# Changes to a nanobody against an ATP synthase delta/epsilon protein

The binder covered a surface formed mainly of β-strands, with a hydrophobic patch bordered by threonines and acidic loops. This surface belonged to the ATP synthase F1 complex delta/epsilon subunit N-terminal domain-containing protein from Micrococcales. All structures and all changes in binding were computed, and none was measured.

Target sequence: MSTLEVTFVTSDRTVWTGQAAQVVVPAADGSMGILPRMQPTLAVLGEGAVRITGEDGTVSERTVHGGFVSVDSDIVTIGVDDAELVESAR

Starting nanobody (VHH): EVQLVESGGGLVEAGGSLRLSCVASGLSFELYVVAWFRQVPGQEREFVSHINVGSGRIYYADSVKGRFTISRDNAKNAMYLQMNELKPDDTAVYYCAAVLRLPTPSPDPDYRLFWGQGTQVTVSS

Computed backbone of the complex, before any changes:
């Protein structure tokens, strides 16, 4: 099945990179789901959770405080000013 | 040290044109994603234009389509925003943003987000 090629970065580091089944980001008007074969999209991110579901079903989640996401041809680039690990209770 | 430096902002009358430049300089790196954003004080950053590196596909915000043209010069690691038919609503600080791939002794790739310092564009009526 198709997957997303994800690059998730801050000014200081690469937070996550790899193949993912889906990505959820906190777009300015609410959470936005990103799936394979999605039309090219660019969005400004607000405050909220970036959630990445890996090919194996594992979930990586970070709270971010602004940035952007670029989607094109199943390549997803998430650039944020800062990202914090979400506690597992979520 | 990698830096993004914007230039080309200024004061211009409505209907006029400006060309913004954004130059990435420093140690070895590869451009991955490059974009222009703008921000009016007290408001959130607004997308202006974006180049997907690799495909070269270009996107514009609806408010600037037909008036702004993004381009790049890979030899200079530079990105340009030609802004024509400027309107007072285009007044803002313009920022370039880039995700760059940096060299690393680690086997893991090192991608990072960089913002420029911003350049003021003021359009008078």
């Amino acid at each position: 099945m198709s997957t997303l090629e994800v690059t998730f970065v801050t000014s200081d580091r690469t937070v996550w990179t790899g193949q993912a089944a889906q990505v959820v980001v906190p777009a300015a008007d609410g959470s936005m789901g990103i799936l394979p074969r999605m039309q090219p999209t660019l969005a400004v991110l607000g405050e909220g959770a970036v959630r990445i579901t890996g090919e194996d079903g594992t979930v990586s989640e970070r709270t971010v405080h602004g940035g952007f996401v670029s989607v094109d041809s199943d390549i997803v680039t998430i650039g944020v000013d800062d990202a914090e690990l979400v506690e597992s209770a979520r | 040290e990698v830096q993004l430096v914007e230039s080309g902002g200024g004061l211009v009358e409505a209907g006029g044109s400006l060309r913004l430049s954004c130059v990435a300089s420093g140690l070895s790196f590869e451009l991955y994603v490059v974009a222009w954003f703008r921000q009016v004080p007290g408001q959130e950053r607004e997308f202006v234009s974006h180049i997907n590196v690799g495909s070269g596909r270009i996107y514009y915000a609806d408010s600037v389509k037909g008036r702004f043209t993004i381009s790049r010069d890979n030899a200079k690691n530079a990105m340009y925003l030609q802004m024509n038919e400027l309107k007072p609503d285009d007044t803002a600080v313009y920022y370039c943003a880039a995700v760059l791939r940096l060299p690393t002794p680690s086997p893991d790739p090192d991608y990072r987000l960089f913002w420029g310092q911003g350049t003021q564009v003021t359009v008078s009526s």

Residues are numbered sequentially along each chain, without an antibody numbering scheme, and belong to the binder unless marked as the target's. In the starting model, CDR1 lay against target T7 and T77, CDR2 gathered around target D72, and CDR3 ran alongside target V9 and T10. Framework residues covered target L42, V44 and F68 and reached target D81. Each candidate was made from and compared with the reference, the best design up to that point.

1. L113M changed a CDR3 leucine that packed against target F68, G79 and V80 and formed a backbone-to-backbone hydrogen bond with target T10. Computed binding was about the same, and the starting design remained the reference. Methionine kept these contacts, and Y111 also reached target T17. The site appeared to accept another flexible hydrophobic side chain of similar size.

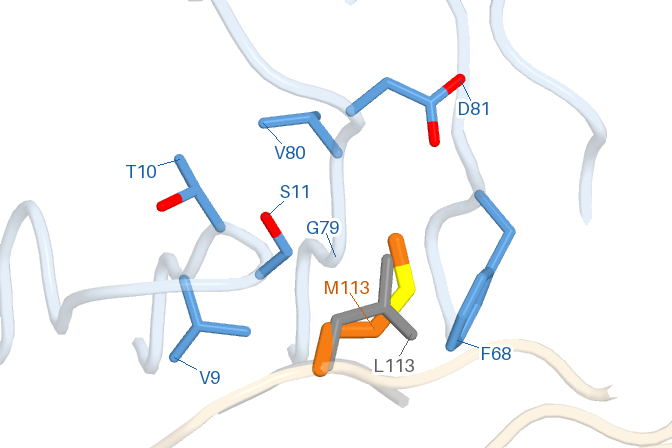
L113M near target T10, F68, G79 and V80, with the old side chain gray, the new one orange and target residues blue. Throughout, dashed lines are the polar contacts of just the one model drawn; the text follows the consensus of the predictions, so the two can differ.

2. R57K+Y111L altered a CDR2 arginine salt-bridged to target D72 and a CDR3 tyrosine that lay on target T7 and V9, its backbone hydrogen-bonded to target T14. Computed binding fell sharply, and the candidate was dropped. No reliable pose was obtained. Lysine's shorter reach or the loss of the aromatic ring could have been responsible.

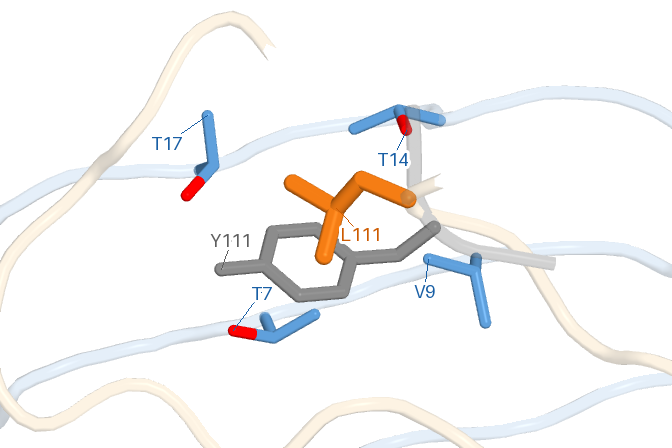
Y111L beside target T7, V9, T14 and T17.

3. Y32F+Y59F+Y111D replaced three tyrosines. Y32 in CDR1 touched target T7 and T77, Y59 in CDR2 touched target P40 and hydrogen-bonded to target D72, and Y111 covered target T7 and V9. The combination was predicted to destabilize the complex greatly and was discarded. Its placement was uncertain. A carboxylate next to the target's valine was one plausible cost, inseparable here from the loss of the hydroxyls at 32 and 59.

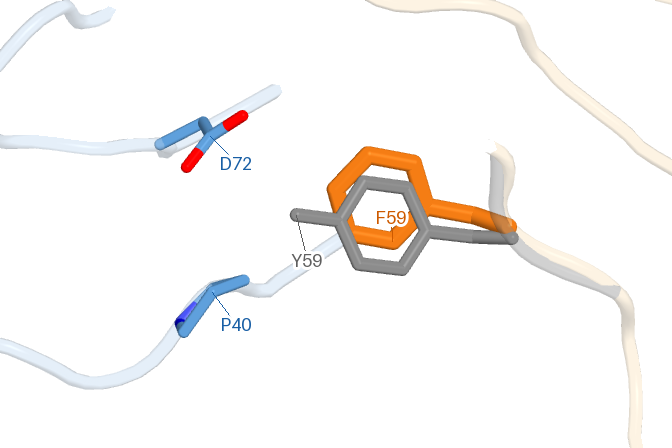
Y59F near target P40 and D72, with the variant laid onto the earlier pose.

4. R57Y+R112E removed the arginine paired with target D72 and a CDR3 arginine resting against target D12. This was expected to hurt severely, so the reference stood. The model did not settle on a binding mode. Both changes took positive charge away from target aspartates, and the glutamate may have added repulsion.

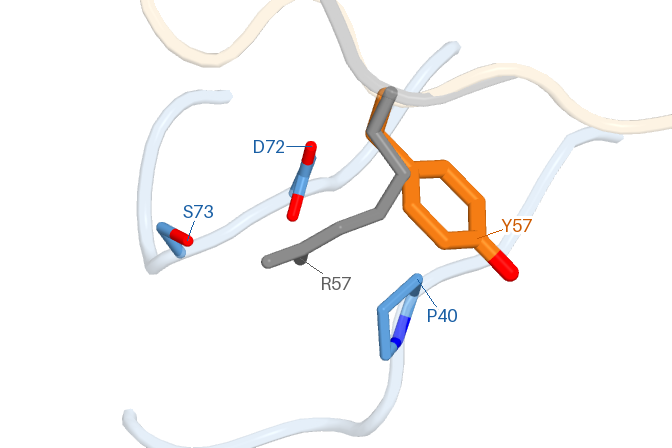
R57Y near target P40, D72 and S73, superposed on the earlier pose.

5. Y59F+V99S+Y111I changed the tyrosine bonded to target D72, a CDR3 valine touching target V9 and T77, and the tyrosine over target T7 and V9. The modelled interface deteriorated greatly, and nothing was kept. New contacts could not be assigned with confidence. A polar serine and a smaller isoleucine may together have left target V9 poorly covered.

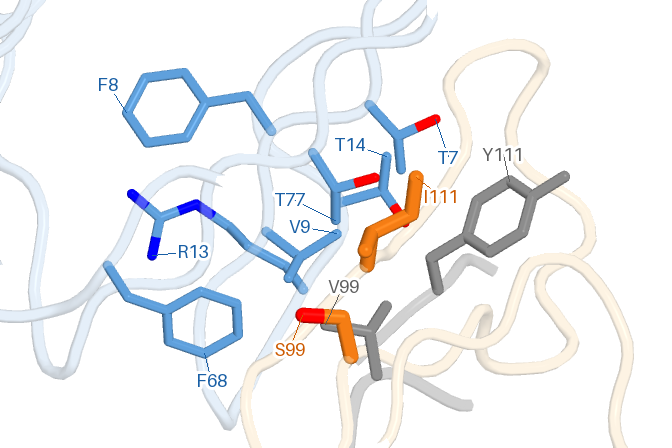
Y111I and V99S near target T7, V9, T14 and T77, laid onto the earlier pose.

6. R57Y+L113P changed the salt-bridge partner of target D72 and the leucine whose backbone paired with target T10. Computed binding went down steeply, and the pair was rejected. The pose was unresolved. Proline has no amide hydrogen and restricts the backbone, so it could have disrupted the pairing, although R57Y may also have contributed.

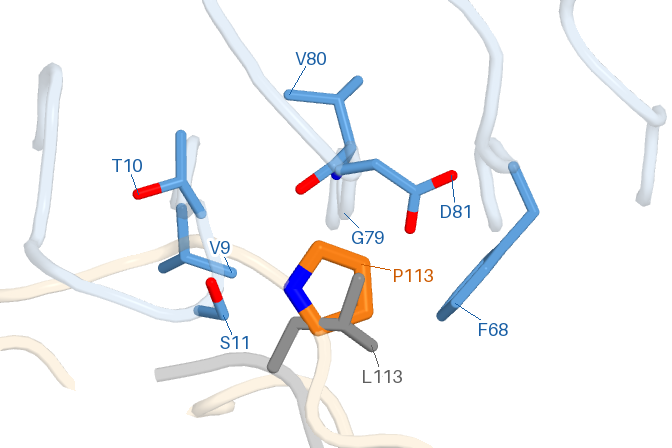
L113P near target T10, F68, G79 and V80, superposed on the earlier pose.

7. Y111S+R112W+L113N rewrote consecutive CDR3 residues that contacted target V9, D12 and F68, respectively, among others. A large destabilization of the complex was predicted, leaving the reference in place. No dependable structure emerged. Serine and asparagine would be poor partners for the target's hydrophobic patch, and tryptophan offered no charge to the nearby aspartate.

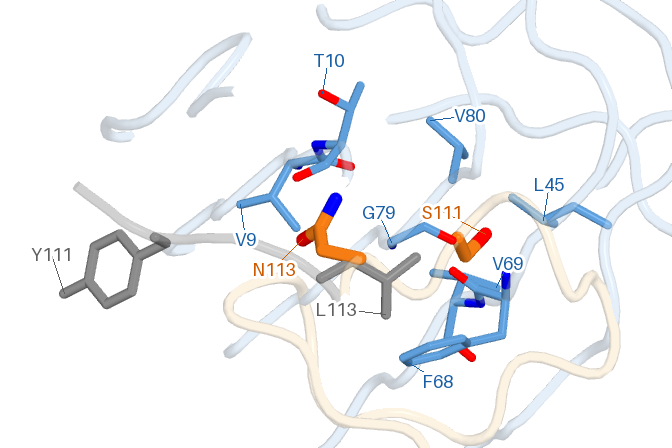
L113N and Y111S near target V9, T10, F68 and V80, laid onto the earlier pose.

8. S55T+Y59F+R112S altered the CDR2 serine and tyrosine that hydrogen-bonded to target D72, along with the arginine beside target D12. Computed binding went down, and the changes were not retained. The pose was too uncertain to identify a cause. Weaker polar complementarity at either target aspartate was possible.

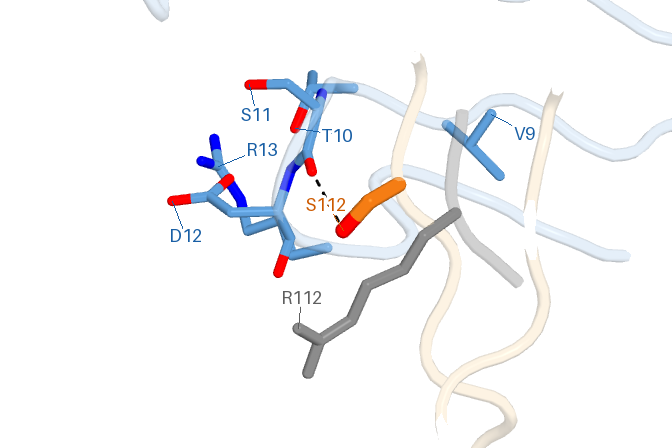
R112S beside target S11, D12 and R13.

9. N52H+Y59F+L113G changed a CDR2 asparagine packed against target D72, the tyrosine bonded to that aspartate, and the leucine on target F68, G79 and V80. The set was expected to hurt badly and was set aside. No trustworthy contacts were available. Glycine would leave the leucine's space empty, a likely cost, but the individual effects were unknown.

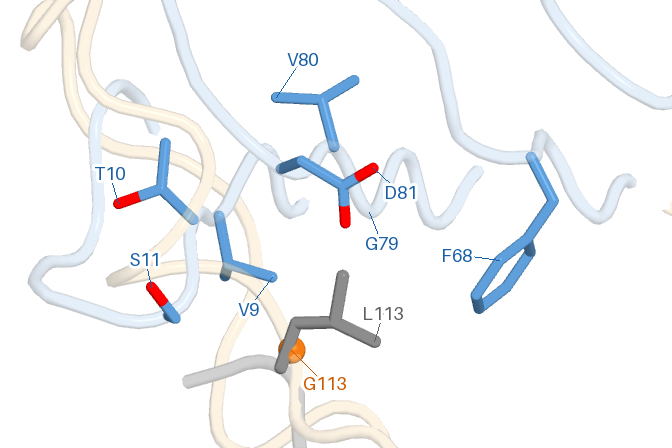
L113G near target F68, G79 and V80, superposed on the earlier pose.

10. Y111P+L113I changed the CDR3 residues whose backbones hydrogen-bonded to target T14 and T10. The modelled interface deteriorated severely, and the reference was unchanged. The binder could not be placed reliably. Proline and β-branched isoleucine both constrain the chain and may have distorted a segment that bound partly through its backbone.

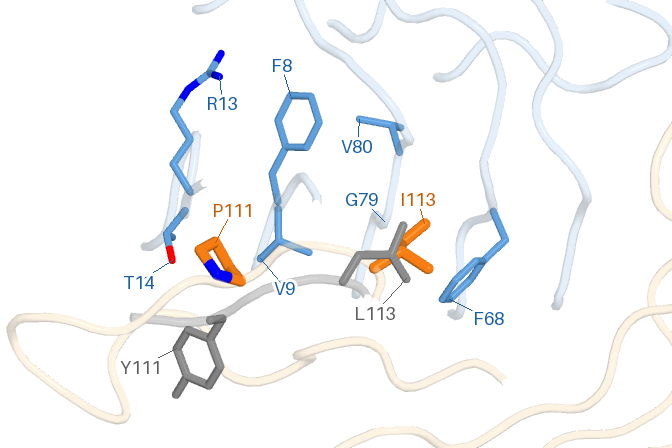
L113I and Y111P near target V9, T14, F68 and G79, laid onto the earlier pose.

11. Y59F+L113G removed the hydroxyl bonded to target D72 and the side chain packed against target F68, G79 and V80. Computed binding dropped sharply, and the pair was discarded. Again the pose was uncertain. The resemblance to candidate 9 showed that N52H was not needed for that predicted loss, and the emptied hydrophobic site remained a plausible cause.

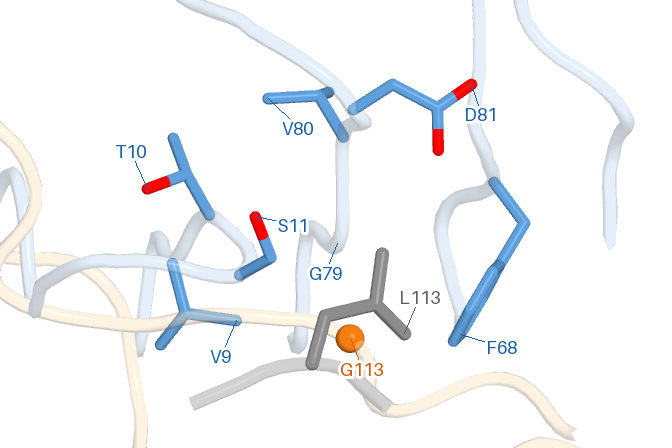
L113G beside target T10, F68 and V80, with the variant placed on the earlier pose.

12. S28T+N52H changed a CDR1 serine with no persistent target contact and the asparagine against target D72. The modelled interface improved, and this candidate became the reference. H52 touched target I75 as well as D72, Y111 reached target T17, and T28 made no lasting contact. The larger, still polar imidazole may have filled the space better, though neither change was tested alone.

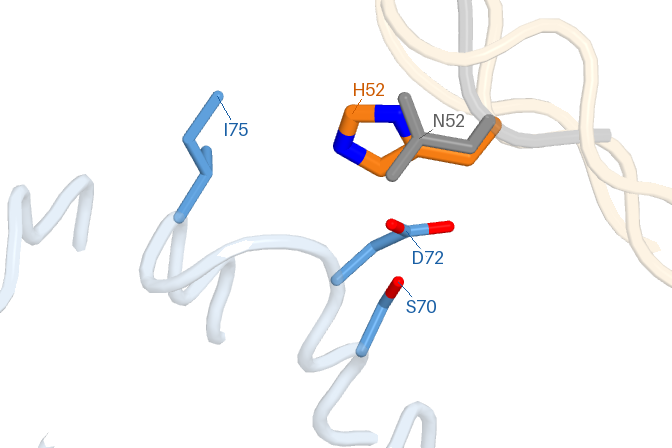
N52H beside target S70, D72 and I75.

13. R57M replaced an arginine that, in the new reference, packed against target P40 and D72 and formed a salt bridge with the latter. The change was predicted to destabilize the complex and was not kept. Methionine only grazed target P40. S55 lost its hydrogen bond to target D72, and Y59 lost contact with target P40. New contacts of V33, F47 and H52 with target S70, V44 and T41, respectively, apparently did not offset the loosening of CDR2.

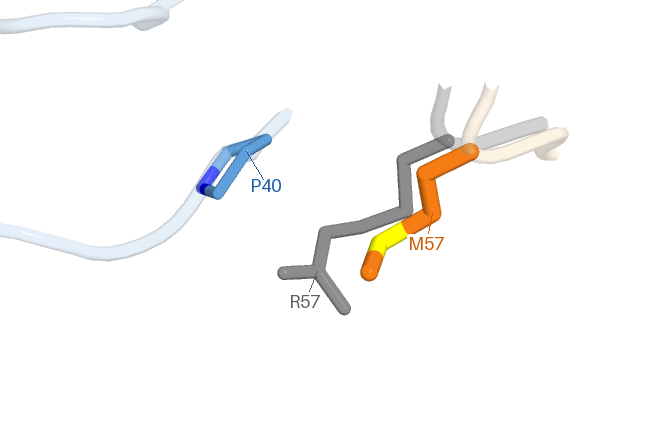
R57M near target P40, with the old binder laid onto the new pose.

14. R57D reversed the charge of the same arginine, which lay against target P40 and D72. Computed binding went down, so candidate 12 remained the reference. The new aspartate sat close to target D72, probably replacing an attraction with a repulsion.

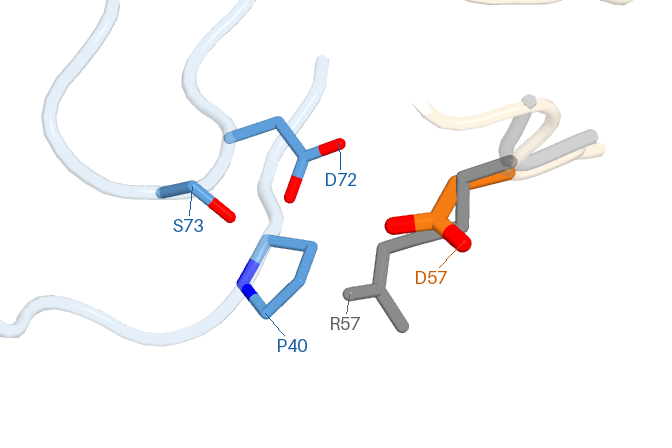
R57D beside target P40, D72 and S73.

15. Y32R replaced the CDR1 tyrosine, which in the reference packed against target T77. It was predicted to stabilize the complex and was carried forward. R32 formed a salt bridge with target E5 and a hydrogen bond with target T7, while Y111 lost contact with target T17. The long, cationic side chain likely helped by reaching an acidic residue that tyrosine had left unpaired.

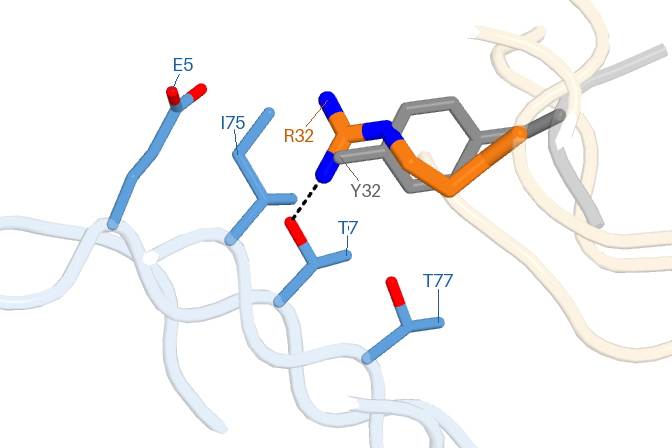
Y32R among target E5, T7, I75 and T77.

16. E30D+G54A+R57I changed a CDR1 glutamate and a CDR2 glycine, neither in regular contact with the target, together with the arginine on target P40 and D72. Computed binding went up, and the candidate became the reference. I57 packed against target P40, and the backbones of A54 and S55 hydrogen-bonded to target D72. H52 gained target P40 and T41, Y59 lost its hydrogen bond to target D72, and D30 stayed out of contact. The backbone bonds may have compensated for the lost salt bridge, which would explain the contrast with R57M, but no single change could be credited.

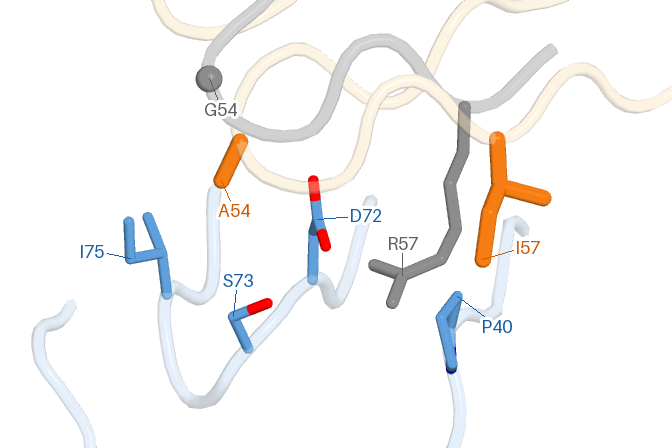
R57I and G54A near target P40, D72, S73 and I75.

17. V99L+R112S+L113I changed the valine on target V9 and T77, the arginine now touching target D12 and R13, and the leucine against target T10, F68 and G79. The modelled interface deteriorated greatly, and the set was rejected. No convincing pose resulted. Positions 99 and 113 stayed hydrophobic, so altered shape there or the lost charge at 112 may have been the cause.

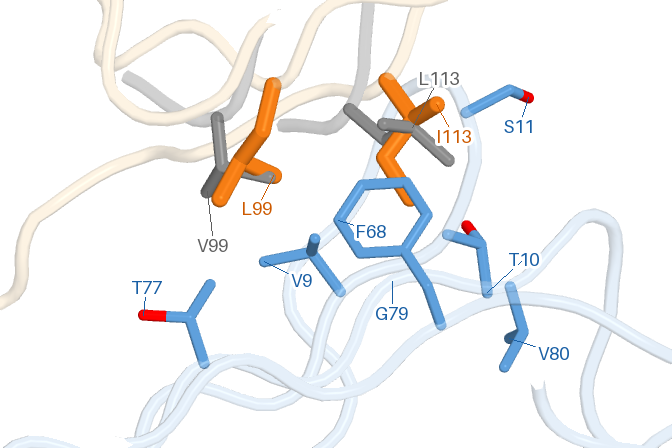
L113I and V99L near target V9, T10, F68 and T77.

18. R112K exchanged the arginine against target D12 and R13 for another cation. The change was expected to hurt, and arginine was retained. Lysine touched the same target residues and also target S11, so the contacts did not explain the decline. Positive charge alone appeared insufficient.

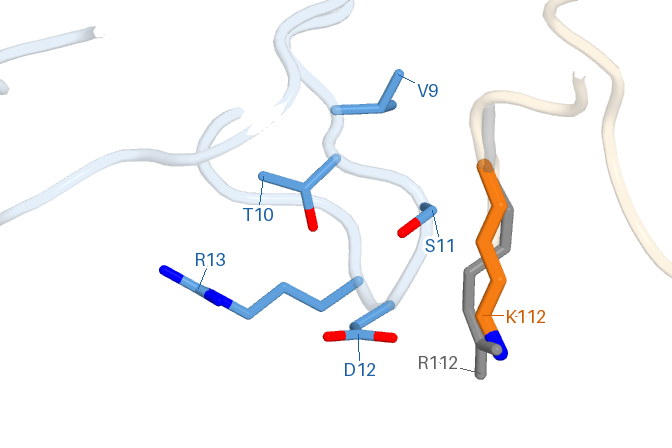
R112K beside target S11, D12 and R13.

The best design overall was candidate 16, which carried S28T+E30D+Y32R+N52H+G54A+R57I. Its computed binding was far above that of the start, and its interface was predicted with confidence.

Final nanobody: EVQLVESGGGLVEAGGSLRLSCVASGLTFDLRVVAWFRQVPGQEREFVSHIHVASGIIYYADSVKGRFTISRDNAKNAMYLQMNELKPDDTAVYYCAAVLRLPTPSPDPDYRLFWGQGTQVTVSS

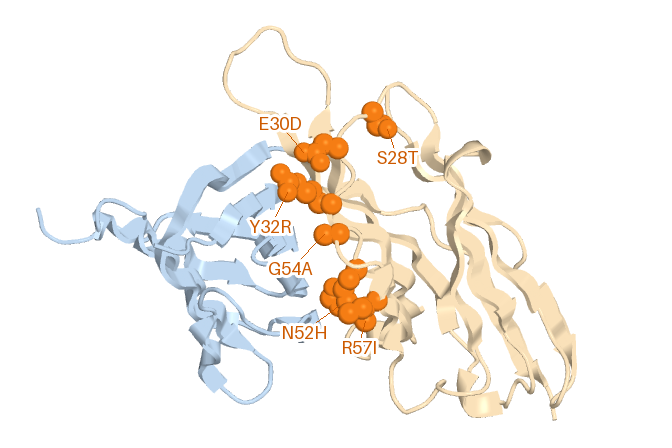
The whole final complex, with the target pale blue, the binder pale orange and side chains that differ from the start as orange spheres.

The predictions favored preserving CDR3: V99 on target V9 and T77, Y111 on target T7 with its backbone bonded to target T14, arginine at 112 beside target D12, and leucine or methionine at 113, paired with target T10 and covering target F68. Framework residues F37, F47, H50 and W115 completed the cover of target L42 and F68, and R45 paired with target D81, although none of these was varied.

The predicted gains came from CDR1 and CDR2. The models favored arginine at 32, reaching target E5, and a CDR2 that surrounded target D72 with H52, the S55 hydroxyl and backbone hydrogen bonds from residues 53 to 55. At 57 they favored either arginine bridging to target D72 or, alongside E30D+G54A, isoleucine against target P40.

The predictions argued against aspartate or methionine as lone changes at 57 and against lysine at 112. They also disfavored every combination that replaced Y111, included Y59F, or put glycine, proline, asparagine or isoleucine at 113, although those changes were never assessed individually.